# Substitutions in a minibinder against tRNA pseudouridine synthase B

The binder covered a stretch of Pseudomonadota tRNA pseudouridine synthase B made up of an exposed strand, a neighboring hydrophobic patch and loops bearing both charged and aromatic side chains. All structures and effects described here came from a predictive model, and real binding may differ.

Target sequence: MGRRKKGRNISGILLLDKPAGITSNGALQRVKSLFFAQKAGHTGSLDPIATGILPICLGEATKFSGFLLNADKSYVAECQLGVVTRSGDTEGEVVSERPVEGVTEEKITQALQQFKGDIQQIPPMHSAIKVNGQPLYKLAHQGIEIEREPRQVTIFELEFISYDAEAERMVIQVHCSKGTYVRTLVEDIGEVLGCGAHVTALRRTTLGPYLEQDVLTMEQLELIREEEDKSGLDQRLLSLDSAVDDYEAVVLDADSSYYIRQGQPVQISGAPDQGWIRIYNEQKEFLGVGEIDSDGRVAPRRLVASS

Starting binder, 74 residues: MRIKLVIREETEHGLTTMTITITGPEEKAKKLAREIIAAFEEEWKEMGYRATINVIYTDDDGNVSTETYKSPVQ

Co-folded model of the target and the binder:
Amino acid sequence: MGRRKKGRNISGILLLDKPAGITSNGALQRVKSLFFAQKAGHTGSLDPIATGILPICLGEATKFSGFLLNADKSYVAECQLGVVTRSGDTEGEVVSERPVEGVTEEKITQALQQFKGDIQQIPPMHSAIKVNGQPLYKLAHQGIEIEREPRQVTIFELEFISYDAEAERMVIQVHCSKGTYVRTLVEDIGEVLGCGAHVTALRRTTLGPYLEQDVLTMEQLELIREEEDKSGLDQRLLSLDSAVDDYEAVVLDADSSYYIRQGQPVQISGAPDQGWIRIYNEQKEFLGVGEIDSDGRVAPRRLVASS
Amino acid sequence: MRIKLVIREETEHGLTTMTITITGPEEKAKKLAREIIAAFEEEWKEMGYRATINVIYTDDDGNVSTETYKSPVQ
Repeated sequence: MGRRKKGRNISGILLLDKPAGITSNGALQRVKSLFFAQKAGHTGSLDPIATGILPICLGEATKFSGFLLNADKSYVAECQLGVVTRSGDTEGEVVSERPVEGVTEEKITQALQQFKGDIQQIPPMHSAIKVNGQPLYKLAHQGIEIEREPRQVTIFELEFISYDAEAERMVIQVHCSKGTYVRTLVEDIGEVLGCGAHVTALRRTTLGPYLEQDVLTMEQLELIREEEDKSGLDQRLLSLDSAVDDYEAVVLDADSSYYIRQGQPVQISGAPDQGWIRIYNEQKEFLGVGEIDSDGRVAPRRLVASS
Repeated sequence: MRIKLVIREETEHGLTTMTITITGPEEKAKKLAREIIAAFEEEWKEMGYRATINVIYTDDDGNVSTETYKSPVQ
């Protein structure tokens, strides 16, 4: 295909502090425009109401976005007790309201204990899905049954932060595995407390190796572009291997580097017995990501294009 | 008829998998499956998700067939 690509061939990872009220794709397009980048992708959306870490991959970095998708994540959630909404957040209609009686920091902390570790969640159905224009319960009398399978997620940490009894709002911190629905978690906590709950604000504070102190807001990026042009923006990019900084590293000699770039697994002494690895040549150039295969070889999985 | 939809998406919650099983009369079950698939396809287009749906049909005689639906962005 001979289609001409517009924009600069620039590679790296920008840690955006996504503002509330826009989609991750909207934020991505704005960043791509600011950088005048030929290629860009993000690494796992945030809800429009959410703020916090959104890695934007430019150029060759887009090959590594999948590793960040699978990463563990941390959030701070602000929650309104006593109110359940259709979406589990402020974007949906109110479904029920119940009195918030007898809720204390102690009761919240006790409720949180029930959700630490491996738990099952039934993924919520997308709110826009309407089956035949009818609620799902009407389908039972038509002889149709629908089941959604629960899935396991892991809550590594779930901590009480604060409770404002007058506002009936609690704040919690959660560190969780991929695929965790924090809105569902908050709703379930609210049911244990006996009053229901929904998320009013959500902030992603960690994503894999990335911490929230390393992010830049859209306003900061716009100022950098105005004052330092695109070269100033480029200086704020993280290297491609930052996405996998927590993986063990392997250094390949020239021969092994040549074969790995051809897609061939290589045997090296001293490699880890299993798992994902980041791969470098002897000049300390990042070659990409690999996995130790069943034969103990370093097998390439995502490679940086040589130029 | 039994229809299993295995939906894999790169969403705001990370890489997620949802499995929906529909059991019922063949025409109604297939119609419902198509409506669900269409709703996901519309959302993938709006949100820019990378996603797939693998559909597994098992008829009342035990015959199995499959289909795959993919998002425009891969």

The binder's second strand paired with target E145, E147 and E149, its first helix lay against target I129 and V131, and the loop between its first two strands reached target D47 and Y181. Each step made two substitutions in the parent sequence, meaning the best design up to that point.

## L15M/I20L

Both positions lay in the binder's second strand: L15 grazed target L69, N70, R151 and K178, while I20 packed against target M125. The pair was predicted to be harmful, and the parent sequence stayed. No reliable binding arrangement emerged, so although both changes were conservative, neither could be singled out.

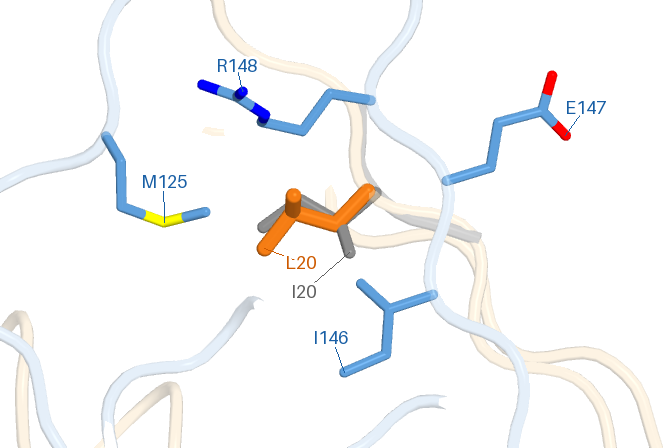
I20L near target M125 and R148, with the old side chain gray, the new one orange and target residues blue. Here and below, any dashes link polar atoms that lie close in one sampled model; the description keeps to bonds found in a majority of the models.

## I20S/K31Q

Binder I20 rested on target M125, and K31, in the first helix, brushed target N132. This step was predicted to be damaging and was dropped. The model again could not place the binder with confidence. Serine may have been too small and polar to cover the methionine.

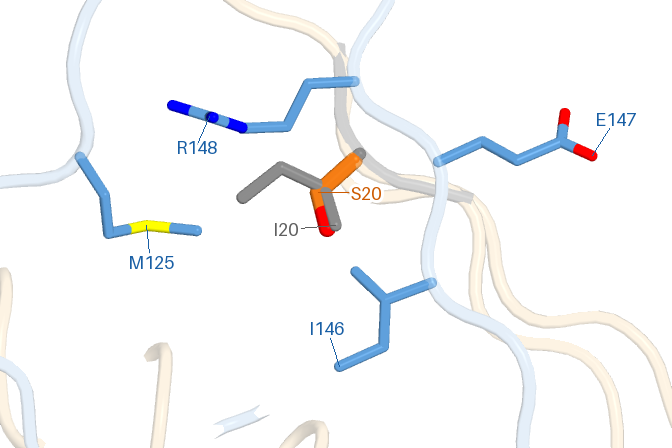
I20S near target M125 and I146, with the variant laid onto the earlier design's pose.

## E10D/I36N

In the binder's first strand, E10 touched target L69; helical I36 had no consistent partner. Predicted to be harmful, the substitutions were discarded. The docking was uncertain, leaving no contacts to interpret, though asparagine generally favors helices less than isoleucine does.

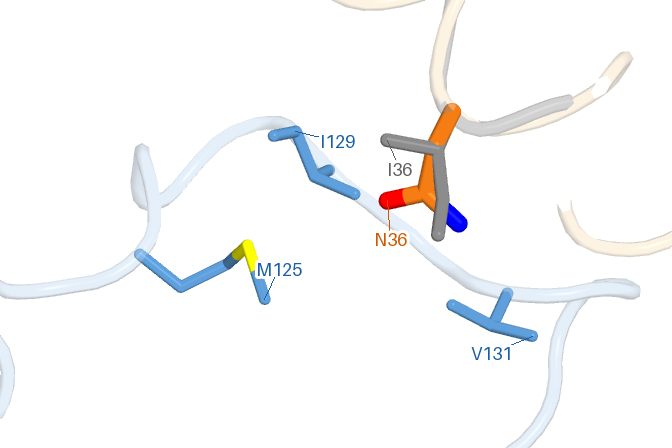
I36N near target M125, I129 and V131, with the variant laid onto the earlier design's pose.

## E12M/K28L

Binder loop residue E12 lay against target S45, L46 and D47, forming a salt bridge with target R183 but sitting close to the negative charge of D47. K28, in the first helix, touched target I144.

The pair was predicted to be helpful and became the parent sequence. M12 packed against target L46, D47, A50, Y75 and L202, while its backbone hydrogen-bonded to target S45, Y75 and R204. L28 touched target Q142 and I144, and binder M47 and Y49 now engaged target D47. Hydrophobic packing and relief of charge repulsion plausibly outweighed the lost salt bridge.

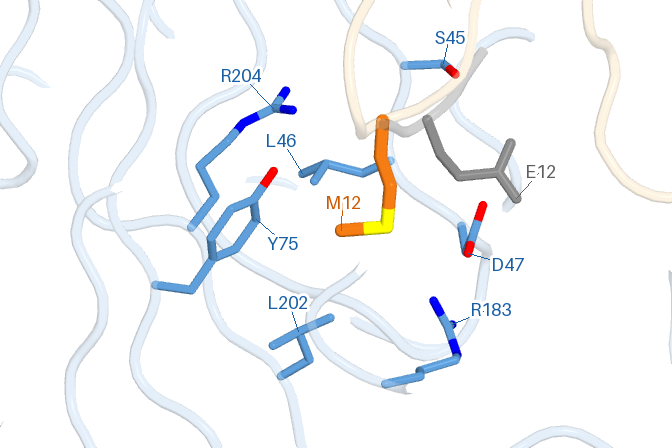
E12M among target L46, D47, Y75, R183 and L202.

## I20F/L32V

Binder I20 now contacted target M125 and R148, and L32, in the first helix, met target V131 and I146. The prediction found these substitutions advantageous, and both were kept. F20 added target P123 to its partners, while V32 exchanged target I146 for I144. The aromatic ring may have covered this surface more fully, although the valine's share was unknown.

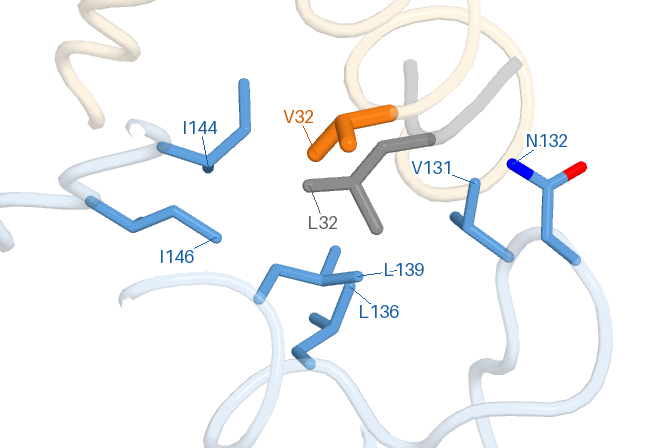
L32V beside target V131, I144 and I146.

## T11N/T16V

Binder loop residue T11 only skimmed target G44, S45 and L69, while T16, in the second strand, touched target G179. Together the changes were predicted to be very helpful, and they entered the parent sequence.

N11 hydrogen-bonded to target Y181, and V16 packed against target R151, G179 and Y181. Engaging this tyrosine through both polar and nonpolar contacts probably more than repaid the loss of some contacts from binder M12 and Y49 to target S45.

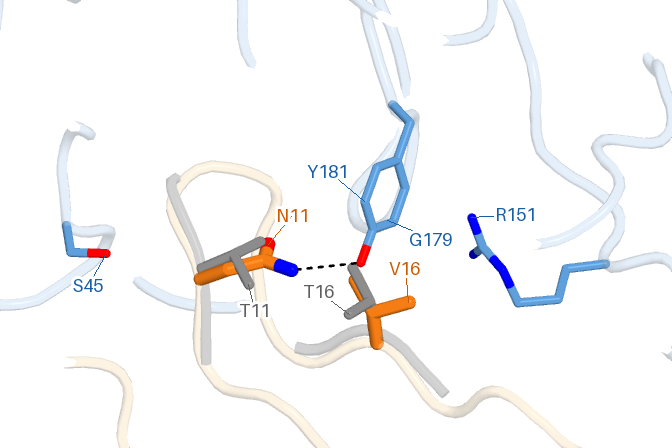
T11N and T16V with target S45, R151, G179 and Y181.

## T21N/E46S

Binder T21 paired through its backbone with target E147, and helical E46 lightly touched target T23. The step was predicted to be harmless but no improvement, so it was not retained. N21 kept the pairing and added a hydrogen bond to target E149, while S46 had no regular partner. An exposed hydrogen bond competes with water, which may explain the lack of gain.

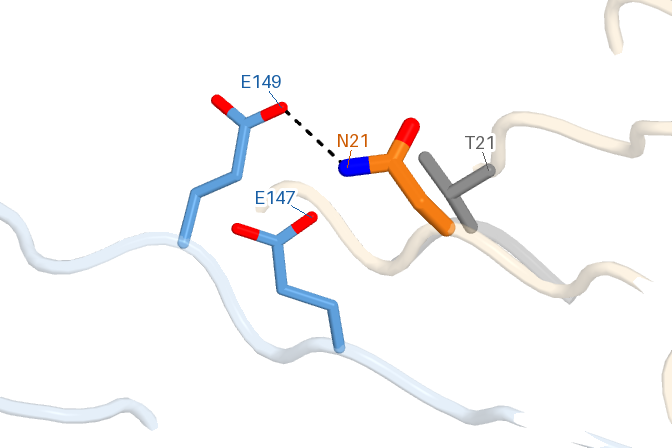
T21N alongside target E147 and E149.

## E9Q/I22T

Binder E9, in the first strand, grazed target Y181; I22, in the second, packed against target I144. This combination was predicted to be damaging and was set aside. Q9 remained peripheral, and T22 touched target I146 instead. Binder V32 also lost target I144, and binder I36 lost target M125, suggesting that a smaller, more polar residue loosened the hydrophobic cluster.

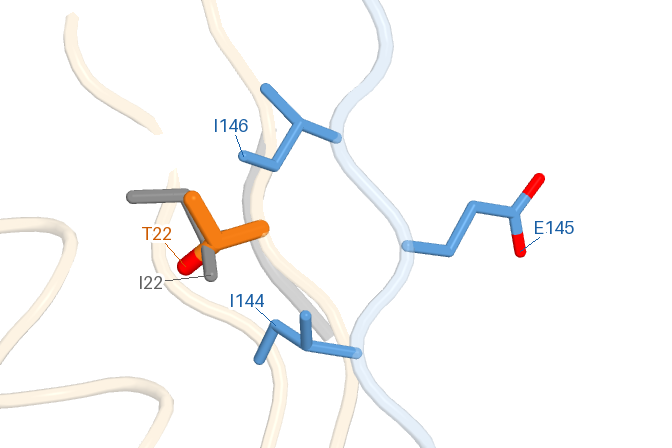
I22T beside target I144, E145 and I146.

## N11D/K31V

Binder N11 hydrogen-bonded to target Y181, and K31 now leaned on target V131. The substitutions were predicted to be harmful, leaving the parent sequence in place. D11 and V31 preserved both interactions, so the contacts did not explain the decline. Added negative charge in the loop, or valine's weaker preference for helices, could have contributed.

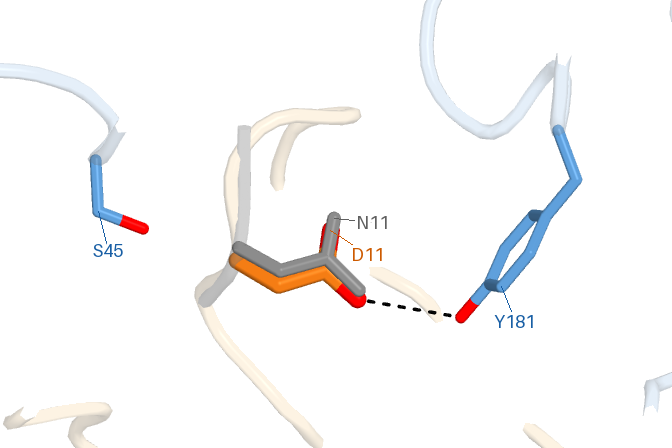
N11D near target S45 and Y181.

## N11H/Y49W

Two binder loop residues that made hydrogen bonds were changed: N11, bonded to target Y181, and Y49, bonded to target D47. The result was predicted to be severely damaging and was rejected. Both bonds survived, and H11 also packed against the tyrosine, but binder M12 lost its backbone bond to target S45 and binder I22 left target I144. The bulkier rings may have disturbed the surrounding fit.

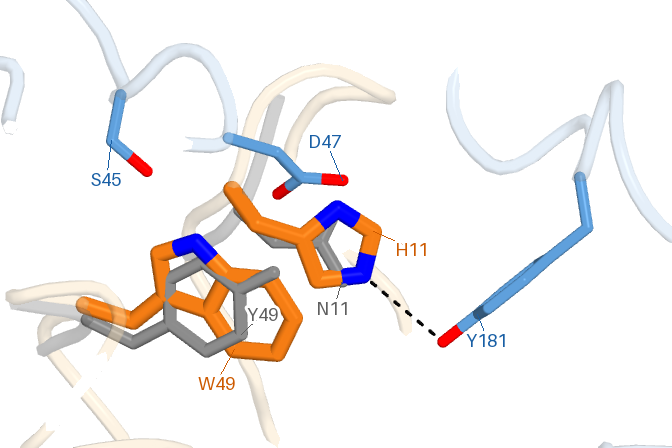
N11H and Y49W with target S45, D47 and Y181.

## E9D/E10R

In the binder's first strand, E9 brushed target Y181 and E10 rested on target L69. Replacing them was predicted to be very harmful, and the parent sequence stood. Neither new residue held a contact, and the binder shifted: N11 lost target Y181, and M12 lost target S45 and L46. The shortened side chain or the charge reversal may have displaced the adjoining loop.

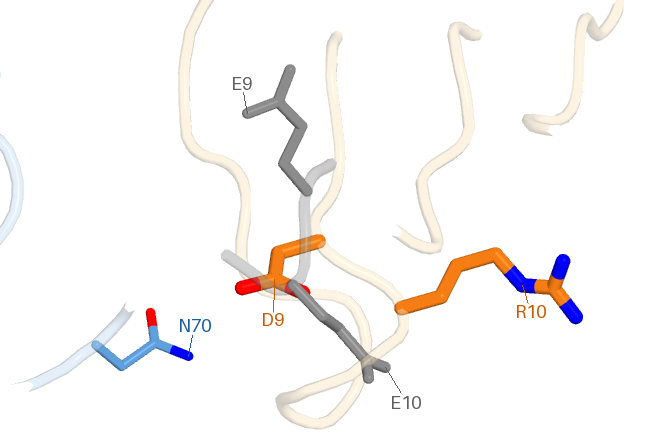
E9D and E10R near target N70, with the old binder laid onto the new pose.

## G14S/L15F

Binder loop residue G14 lay lightly against target L69 and K73, and L15 now packed on target L69. The pair was predicted to be highly damaging and was not kept. S14 grazed target N70 and K178, and F15 found no stable partner. Binder N11 lost its bond to target Y181, and binder F20 left target P123. The turn may have needed glycine's backbone freedom, or phenylalanine may have fitted poorly.

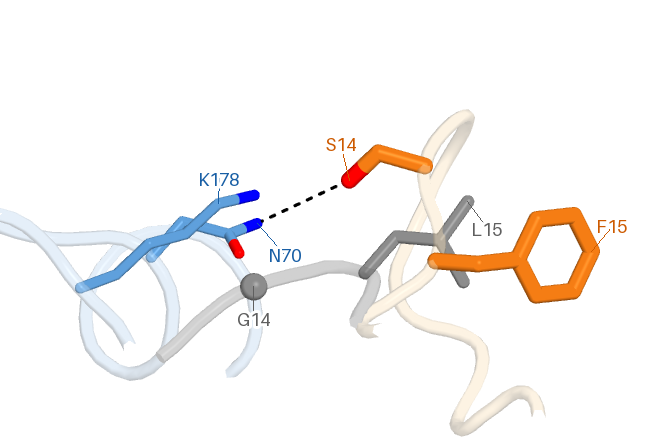
G14S and L15F near target N70 and K178, with the old binder laid onto the new pose.

## M12N/E35I

Binder M12 packed against target L46, D47, Y75 and L202, while helical E35 touched target V131. A strongly harmful effect was predicted, so neither substitution was adopted. I35 kept its partner. N12 hydrogen-bonded to target D47 and the backbone of target L46, but no longer reached target Y75 or L202. The polar contacts apparently could not replace methionine's hydrophobic reach.

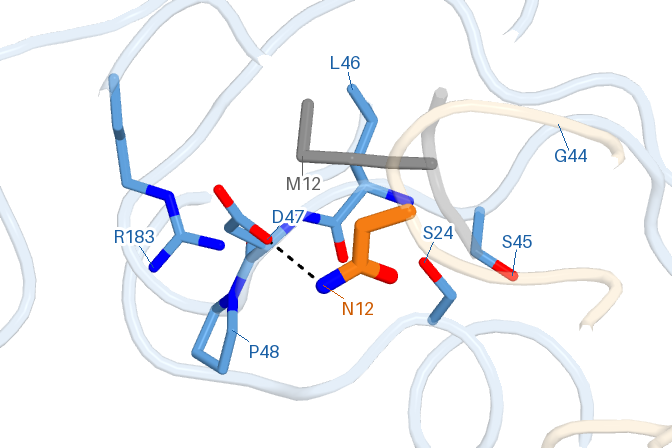
M12N among target S45, L46, D47 and R183.

## H13Y/A39Q

Binder loop residue H13 contacted target G179, T180 and Y181, with a backbone-to-backbone bond to G179; helical A39 touched target H126 and I129. These changes were predicted to be tolerated, without benefit, and the parent sequence remained.

Y13 kept those partners, added target Y75, V182 and L202, and hydrogen-bonded to target R183. However, Q39 lost target I129, binder I22 lost target I144, and binder E35 lost target V131. Gains and losses may have cancelled.

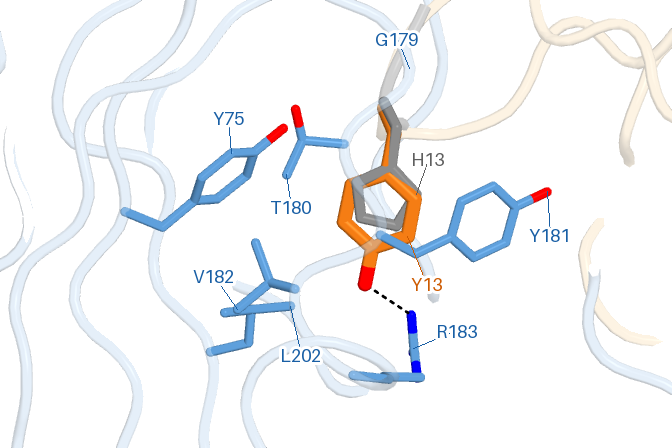
H13Y among target Y75, Y181, V182, R183 and L202.

## E10H/L15K

Binder E10 and L15 both packed against target L69, from adjacent strands. This step was predicted to be harmful and was abandoned. H10 and K15 still touched that leucine, so the contacts gave no clear explanation; lysine may simply have been a poorer hydrophobic partner.

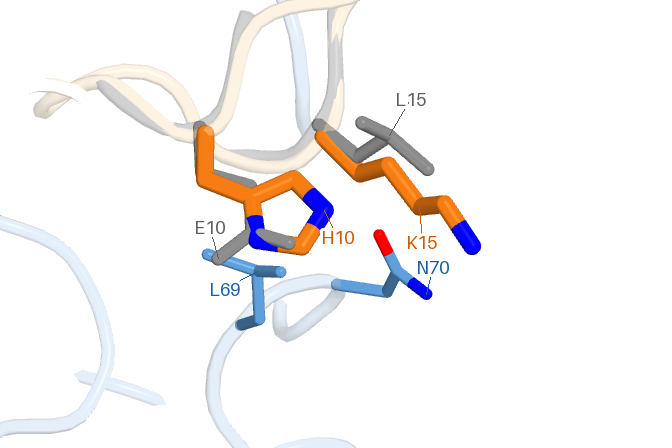
E10H and L15K beside target L69 and N70.

## M12E/V16T

These substitutions restored two starting residues. Binder M12 had reached target Y75 and L202, and V16 had covered target R151, G179 and Y181. The reversal was predicted to be very damaging and was not carried forward.

E12 again sat near the like charge of target D47, and T16 retained only target R151. Binder N11 and Y49 lost their hydrogen bonds as well. This supported a preference for nonpolar side chains here, without separating the two positions.

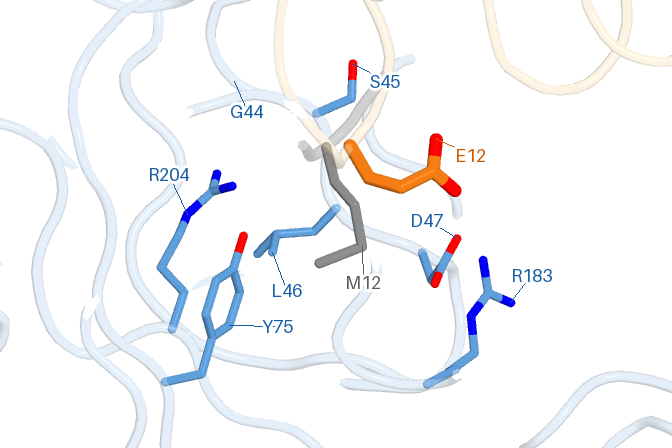
M12E near target D47, Y75, R183 and R204.

## H13G/L15I

Binder H13 packed along target G179, T180 and Y181, and L15 met target L69. The prediction marked the pair as harmful, and the parent sequence was unchanged. I15 kept its contact, but G13 held only the backbone bond to target G179. Since tyrosine had been tolerated at this position, losing the ring was a likely cause.

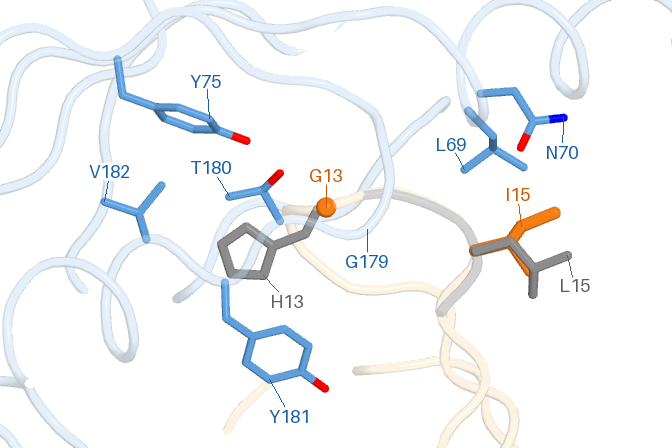
H13G and L15I with target L69, G179, T180 and Y181.

## The final design and the target's preferences

The best design came from the T11N/T16V step and carried T11N/E12M/T16V/I20F/K28L/L32V. It was predicted to be a large improvement on the start, with a confidently modelled interface.

Final binder: MRIKLVIREENMHGLVTMTFTITGPEELAKKVAREIIAAFEEEWKEMGYRATINVIYTDDDGNVSTETYKSPVQ

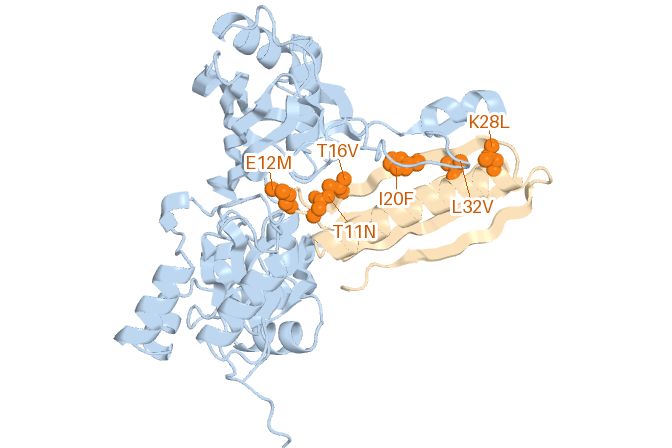
The final complex, with the target pale blue, the binder pale orange and side chains that differ from the start as orange spheres.

Although substitutions were always tested in pairs, the predictions favored a recognizable pattern. The binder's loop region needed a long hydrophobic side chain at position 12, reaching target Y75 and L202, and a ring at 13. A compact, neutral hydrogen-bonding residue at 11 and valine at 16 engaged target Y181. Binder E10 and L15 flanked target L69, and binder Y49 bonded to target D47.

Binder positions 19, 21 and 23 supplied backbone pairing with the target's strand. Beside them, the predictions favored phenylalanine at 20 against target P123 and M125, and aliphatic residues at 22, 28, 32 and 36 over the patch containing target I129, V131 and I144.

The predictions argued against polar replacements in these hydrophobic sites, acidic residues at binder positions 11 and 12, bulkier rings at 11 and 49 together, and changes around the turn at 14 and 15. Extra hydrogen bonds alone did not ensure better predicted binding.